# An antibody Fv against a HicA toxin, side chain by side chain

The target was a bacterial HicA family toxin from a type II toxin-antitoxin system.

Target sequence: MRIRNLIAQLEDAGFVLVRTRGDHRIYEYRDATDHHLIAEVTIAGHDPDNAPPYLIREVRDAIEAAGGTWED

Starting Fv: VH: EVQLVQSGAEVKKPGESLKISCKGSGYTYDFYLIAWVRQMPGKGLEWMGMIVMKTLNERYSPSFQGQVTISADKSITTAYLQWSSLKASDTAMYYCARFERRDPPLRIYWGQGTLVTVSS VL: DIVMTQTPLSSPVTLGQPASISCRSSQSVVTRLGNNLLSWLQQRPGQPPRLLIYKASNRASGVPDRFSGSGAGTDFTLKISRVEAEDVGVYYCMQIRQKPYTFGGGTKVEIK

The two are predicted to dock like this:
Amino acid sequence: MRIRNLIAQLEDAGFVLVRTRGDHRIYEYRDATDHHLIAEVTIAGHDPDNAPPYLIREVRDAIEAAGGTWED
Amino acid sequence: EVQLVQSGAEVKKPGESLKISCKGSGYTYDFYLIAWVRQMPGKGLEWMGMIVMKTLNERYSPSFQGQVTISADKSITTAYLQWSSLKASDTAMYYCARFERRDPPLRIYWGQGTLVTVSS
Amino acid sequence: DIVMTQTPLSSPVTLGQPASISCRSSQSVVTRLGNNLLSWLQQRPGQPPRLLIYKASNRASGVPDRFSGSGAGTDFTLKISRVEAEDVGVYYCMQIRQKPYTFGGGTKVEIK
């Protein structure tokens, strides 16, 4: 699974890119009313790269915590 | 095996409050949602809203926003649907459903339903 | 909201004959990964719904192979190759592409 696929799934689940530091992109999902942080994940790497297994697991868990749909 | 057991049928009058429950058992997975689905007599299914049990993050269908409250107590794996003031038009069957959306398969587990009757 | 439209509203079928149910969404239910997030549910009389088909064409566990789903994008079909007495009930399409999730209006399958 490529990094761009992880990003597409995060965005579809309502995550927002809030910060970029080098090749690290920080995505957050916040409550629509009071804006408290519900889930967060940092994506290291570039869109065409293959995602390492640990990152796939972290993104999946973040999406499910936000009540989004995870796709393999 | 995952089971969802809903609280029993209710007969209420307009203006009364009500809180119905959906208790789960057999869970080994933390990231699931509980949805509430209304079925008015002789009608189809309507999505009311959902709550993610791990984060207690709830969302409502627009037509139910402000009409009901969805909540949960994750220490007893129970979700709730609550009205502050019932109307006769709230007469319906209410289902809870647990959605597990991990690939490979979508899995949905349904409660048995709670019949709510609101009449003068 | 994605509006789901089912046809027909009622499908009386002779026992052992096929049934076909159509569902159309007001917006594409395809994800950027190419999956059609369209499900089919069966509700037998007096029972809660049960999942038959997910991702447009995949049968859920324990669902007989006489049930098949097809379609993509906005147009979907559920087929029952040979209707049995136990297939009587109401069938719903459901999209989980975006919140709020929405249902079709339902199609009643009955034996004539």

The site included two helical patches, around target A8 to D12 and R60 to A66, the strand residues Y29 and I38, and a tail running from G67 to D72. Below, antibody residues carry VH or VL, and unprefixed residues belong to the target. Numbering is sequential along each chain.

All structures and outcomes here were predicted computationally and have not been tested in the lab. Each variant was made from the baseline, the best design up to that point, and compared with it.

## The VH loops along the R60 to A66 helix

The first variant was VH R102->Y. This CDR-H3 arginine lay against target R60 and E64 and formed salt bridges with D61 and E64. Computed binding went down sharply. The variant could not be placed reliably on the target, but losing a positive charge beside two acids is a plausible cause.

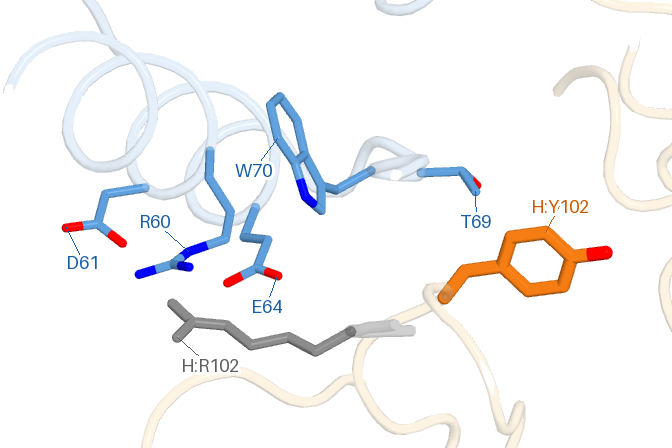
VH R102->Y, with the old side chain in gray, the new one in orange, and target residues including R60, D61 and E64 in blue. Only one of the repeated predictions is pictured each time, with dashes for its possible hydrogen bonds; the discussion ignores those that don't recur across predictions.

VH F31->Y + VH V52->L enlarged two side chains. The phenylalanine, in CDR-H1, had rested on target D61, E64 and A65, and the valine, in CDR-H2, on A65. The pair was predicted to be damaging and gave no trustworthy binding geometry. Extra bulk may have crowded the helix, though either mutation could have been responsible.

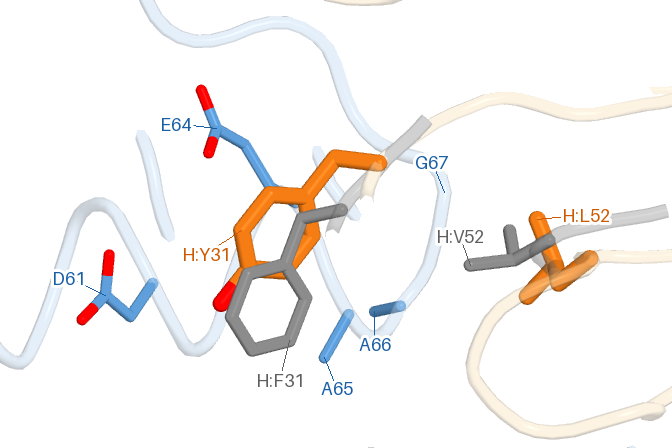
VH F31->Y + VH V52->L beside target D61, E64 and A65.

VH R102->E reversed the charge of the arginine that bridged to target D61 and E64. It was predicted to be severely damaging. The new contacts were uncertain, but repulsion from those acids probably outweighed any attraction to target R60.

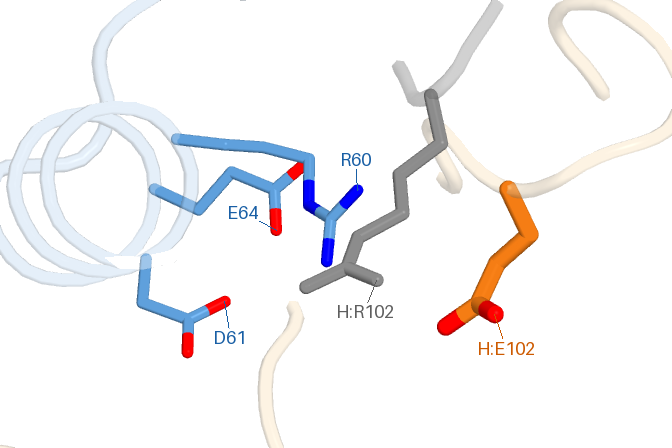
VH R102->E, overlaid on the baseline's pose, near target R60, D61 and E64.

## The strand residues and the tail

VH N57->F + VL L37->R altered two separate contacts: the CDR-H2 asparagine had touched target I38, and the CDR-L1 leucine T69. Computed binding went up, and both mutations entered the baseline.

The phenylalanine spread across target Y29, I38 and A66, a largely nonpolar patch suited to an aromatic ring. The arginine lay along T69 and E71, hydrogen bonding to the backbone of the first and forming a salt bridge with the second. VH R101 and VH D103 also gained backbone hydrogen bonds to target W70, while VH R102 lost its bridge to D61. The gain cannot be assigned to either mutation alone.

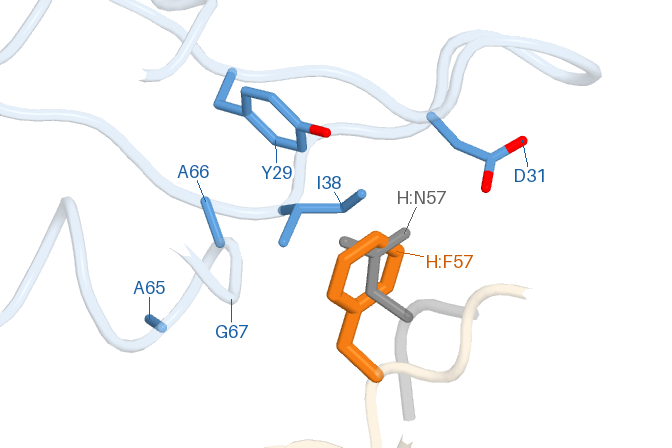
VH N57->F among target Y29, I38 and A66.

Next came VH R102->D + VL R37->I. In this baseline the VH arginine lay against target R60, while the VL arginine held T69 and E71. Computed binding fell steeply, leaving no dependable pose. Removing two positive charges and adding an acid probably suited this acidic surface poorly.

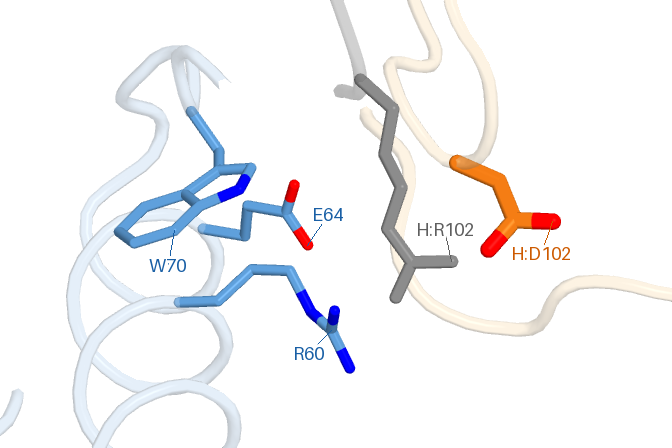
VH R102->D, overlaid on the baseline's pose, near target R60, E64 and W70.

VH V52->N + VH R101->K + VL R32->S involved three loops. The valine had touched target A65, and VH R101 had met E64 and the W70 backbone. VL R32 had rested on A8 and formed salt bridges with E11 and D12. The combination was predicted to be highly damaging. Loss of those bridges is one candidate explanation, but the modelled complex was too uncertain to say more.

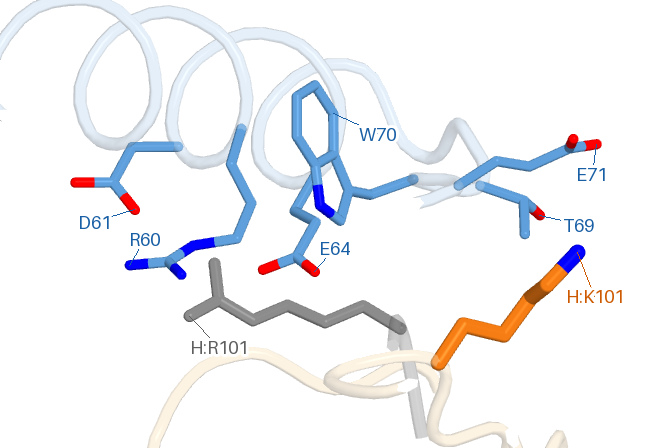
VH R101->K near target E64, T69 and W70.

VL R37->A trimmed the side chain lying along target T69 and E71 to a methyl group. Computed binding dropped a long way. No reliable placement emerged, but this single mutation suggests that the position needs enough length to reach the tail.

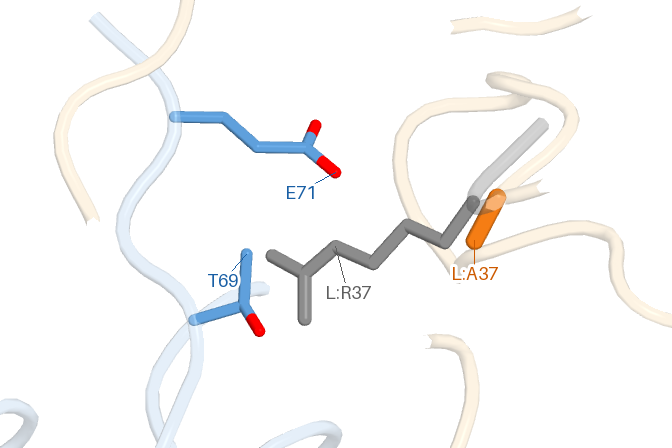
VL R37->A beside target T69 and E71.

## The two helical patches

VH F31->L + VL R32->L put leucine against both helices, replacing the ring on target D61, E64 and A65 and the arginine paired with E11 and D12. This was predicted to be strongly damaging. VH L31 still touched D61 and A65, and VL L32 still touched A8 and D12, but both salt bridges vanished, as did the bond from VH D103 to W70. Nonpolar contact was probably a poor substitute for charge pairing.

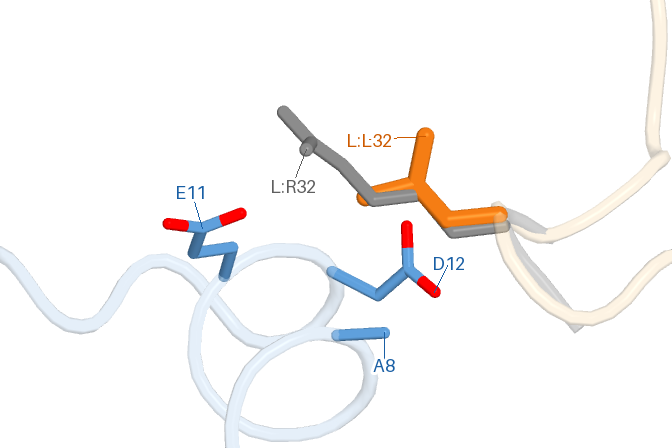
VL R32->L facing target A8, E11 and D12.

VH F31->S exchanged the same ring, over target D61, E64 and A65, for a small polar group. Computed binding went up substantially, and the serine was carried forward. It hydrogen bonded to E64, and VH T55 regained a bond to the A65 backbone, although VL R37 lost its bond to T69. A hydroxyl likely suits this acidic stretch better than a bulky hydrophobic ring.

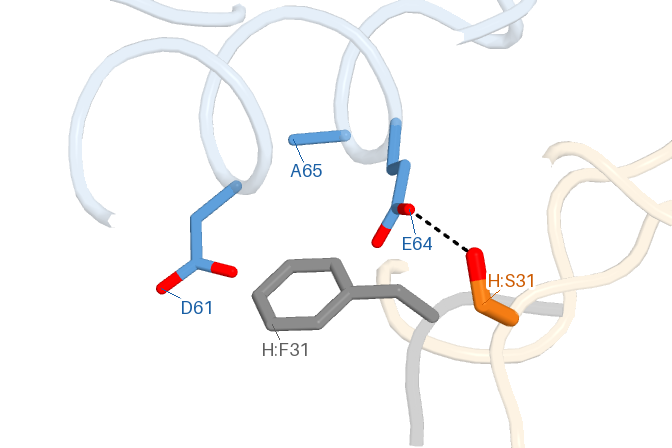
VH F31->S beside target D61, E64 and A65.

## CDR-H3 and CDR-L1 around the tail

VH T55->N + VH R101->L + VL R37->Y followed. The threonine had bonded to the target A65 backbone, VH R101 had hydrogen bonded to G67, T69 and W70, and VL R37 had paired with E71. The trio was predicted to be advantageous and became the baseline.

VH N55 kept the A65 bond. VH L101 settled against E64 and G67 and preserved the W70 bond, which uses only backbone atoms. VL Y37 covered T69 and E71 without a salt bridge. Close packing could apparently replace these two charges, though the individual contributions were not separated.

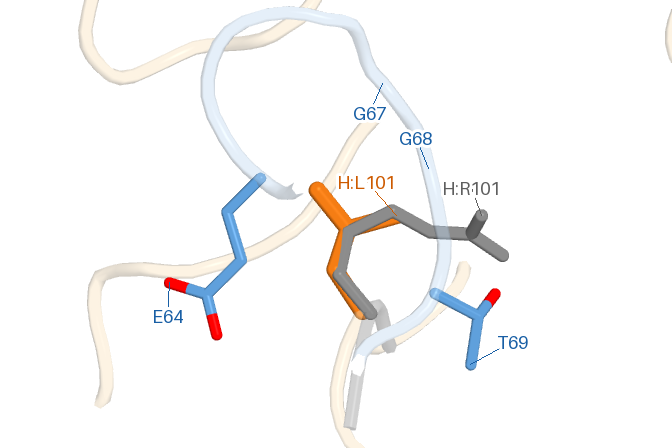
VH R101->L near target E64, G67, G68 and T69.

VL T31->Y + VL R32->N changed a threonine hydrogen bonded to target E71 and the arginine bridging E11 and D12. Computed binding went down markedly. The tyrosine touched D12 and E71, and the asparagine Q9 and D12, but the E71 hydrogen bond and both bridges were gone. Those polar interactions probably mattered more than the replacement contacts.

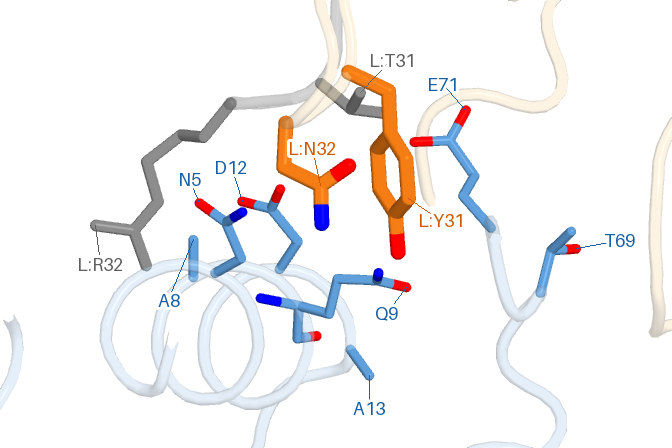
VL T31->Y + VL R32->N near target Q9, D12 and E71.

VH L101->D put an acid where leucine had nestled against target E64 and G67. The mutation was predicted to be very damaging. Aspartate touched only T69, and both CDR-H3 backbone bonds to W70 disappeared. Repulsion from E64 may have disturbed the loop's alignment with the tail.

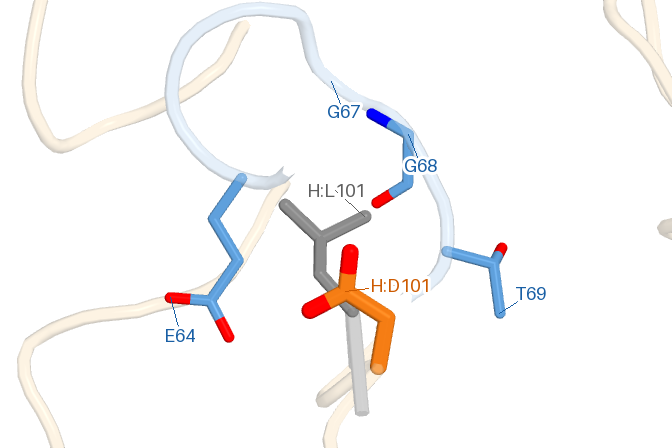
VH L101->D beside target E64, G67 and T69.

In VH L33->Q + VL R32->Y, the outgoing leucine had only grazed target G67, whereas the arginine had engaged A8, E11 and D12. A large drop in computed binding followed. The glutamine bonded to the G67 backbone and the tyrosine rested on A8, but the salt bridges were lost and VH L101 shifted from E64 and G67 to T69. Either disruption could have contributed.

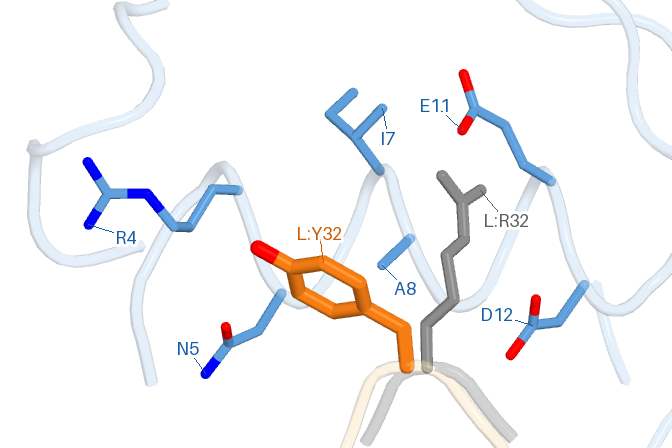
VL R32->Y facing target A8, E11 and D12.

VH L101->K replaced the leucine on target E64 and G67 with a flexible, positive side chain. Computed binding went down, though less than with aspartate. Lysine kept the W70 bond but moved to G68 and T69, hydrogen bonding to the latter, and VL K99 lost its bond to G67. Leucine's fit was apparently worth more than these new contacts and others gained at A65 and D12.

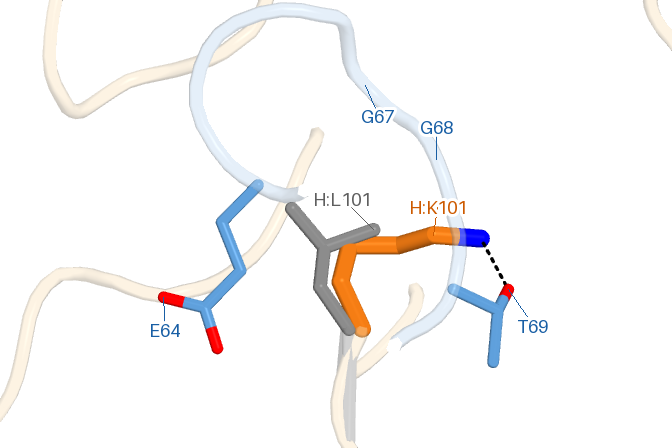
VH L101->K near target E64, G67, G68 and T69.

VL T31->H + VL N35->R + VL K99->N replaced two hydrogen bond partners of target E71 and a CDR-L3 lysine bonded to the G67 backbone. Together they were predicted to be heavily damaging. Histidine turned to D12, arginine formed a salt bridge with E71, and asparagine made no lasting contact. VH D103 also lost its backbone bond to D72. New charge pairs, including VH K54 with E64, seemingly could not make up for the broken hydrogen bond network.

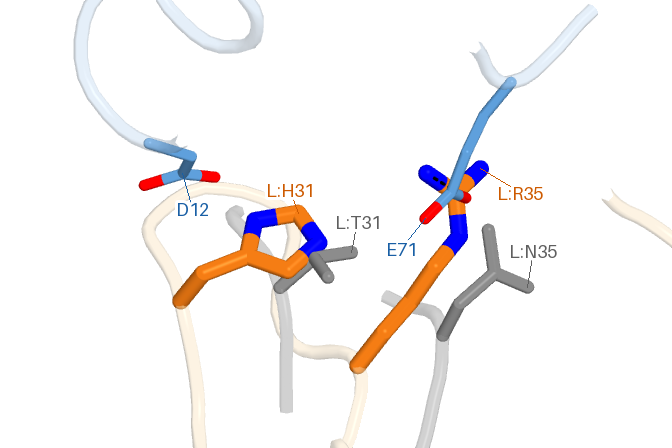
VL T31->H + VL N35->R beside target D12 and E71.

## The interface as a whole

The best design carried VH F31->S + VH T55->N + VH N57->F + VH R101->L + VL L37->Y. Its computed binding was far above the start's, and its interface was modelled with confidence.

Final Fv: VH: EVQLVQSGAEVKKPGESLKISCKGSGYTYDSYLIAWVRQMPGKGLEWMGMIVMKNLFERYSPSFQGQVTISADKSITTAYLQWSSLKASDTAMYYCARFELRDPPLRIYWGQGTLVTVSS VL: DIVMTQTPLSSPVTLGQPASISCRSSQSVVTRLGNNYLSWLQQRPGQPPRLLIYKASNRASGVPDRFSGSGAGTDFTLKISRVEAEDVGVYYCMQIRQKPYTFGGGTKVEIK

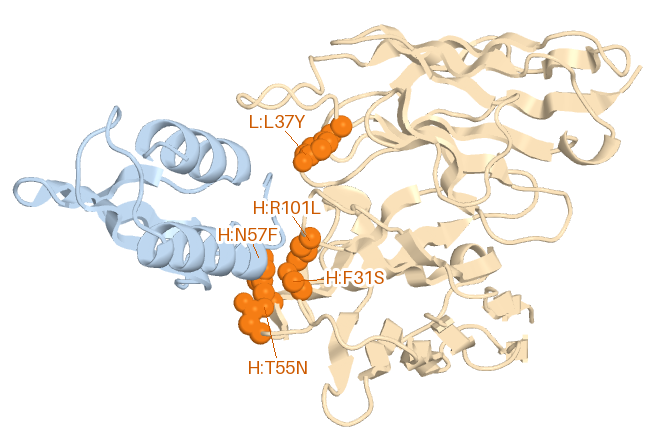
The final complex, with the target in pale blue, the Fv in pale orange and the side chains that differ from the start as orange spheres.

The predictions favor arginine at VH 102, beside target E64, and at VL 32, beside E11 and D12, although the latter was only ever changed alongside other positions. They also favor a small hydrogen bond donor at VH 31, the clearest gain from a single mutation.

Along the tail, the preferred arrangement has leucine at VH 101, CDR-H3 backbone bonds to W70 and D72, and a large side chain such as tyrosine at VL 37. Evidence from combined mutations also supports an aromatic ring at VH 57 over Y29, I38 and A66, small polar partners for E71 at VL 31 and VL 35, and lysine at VL 99.

The predictions argue against acids at VH 101 or VH 102, a bulky hydrophobe at VH 31, a very short side chain at VL 37, and giving up the VL 32 salt bridges for packing alone.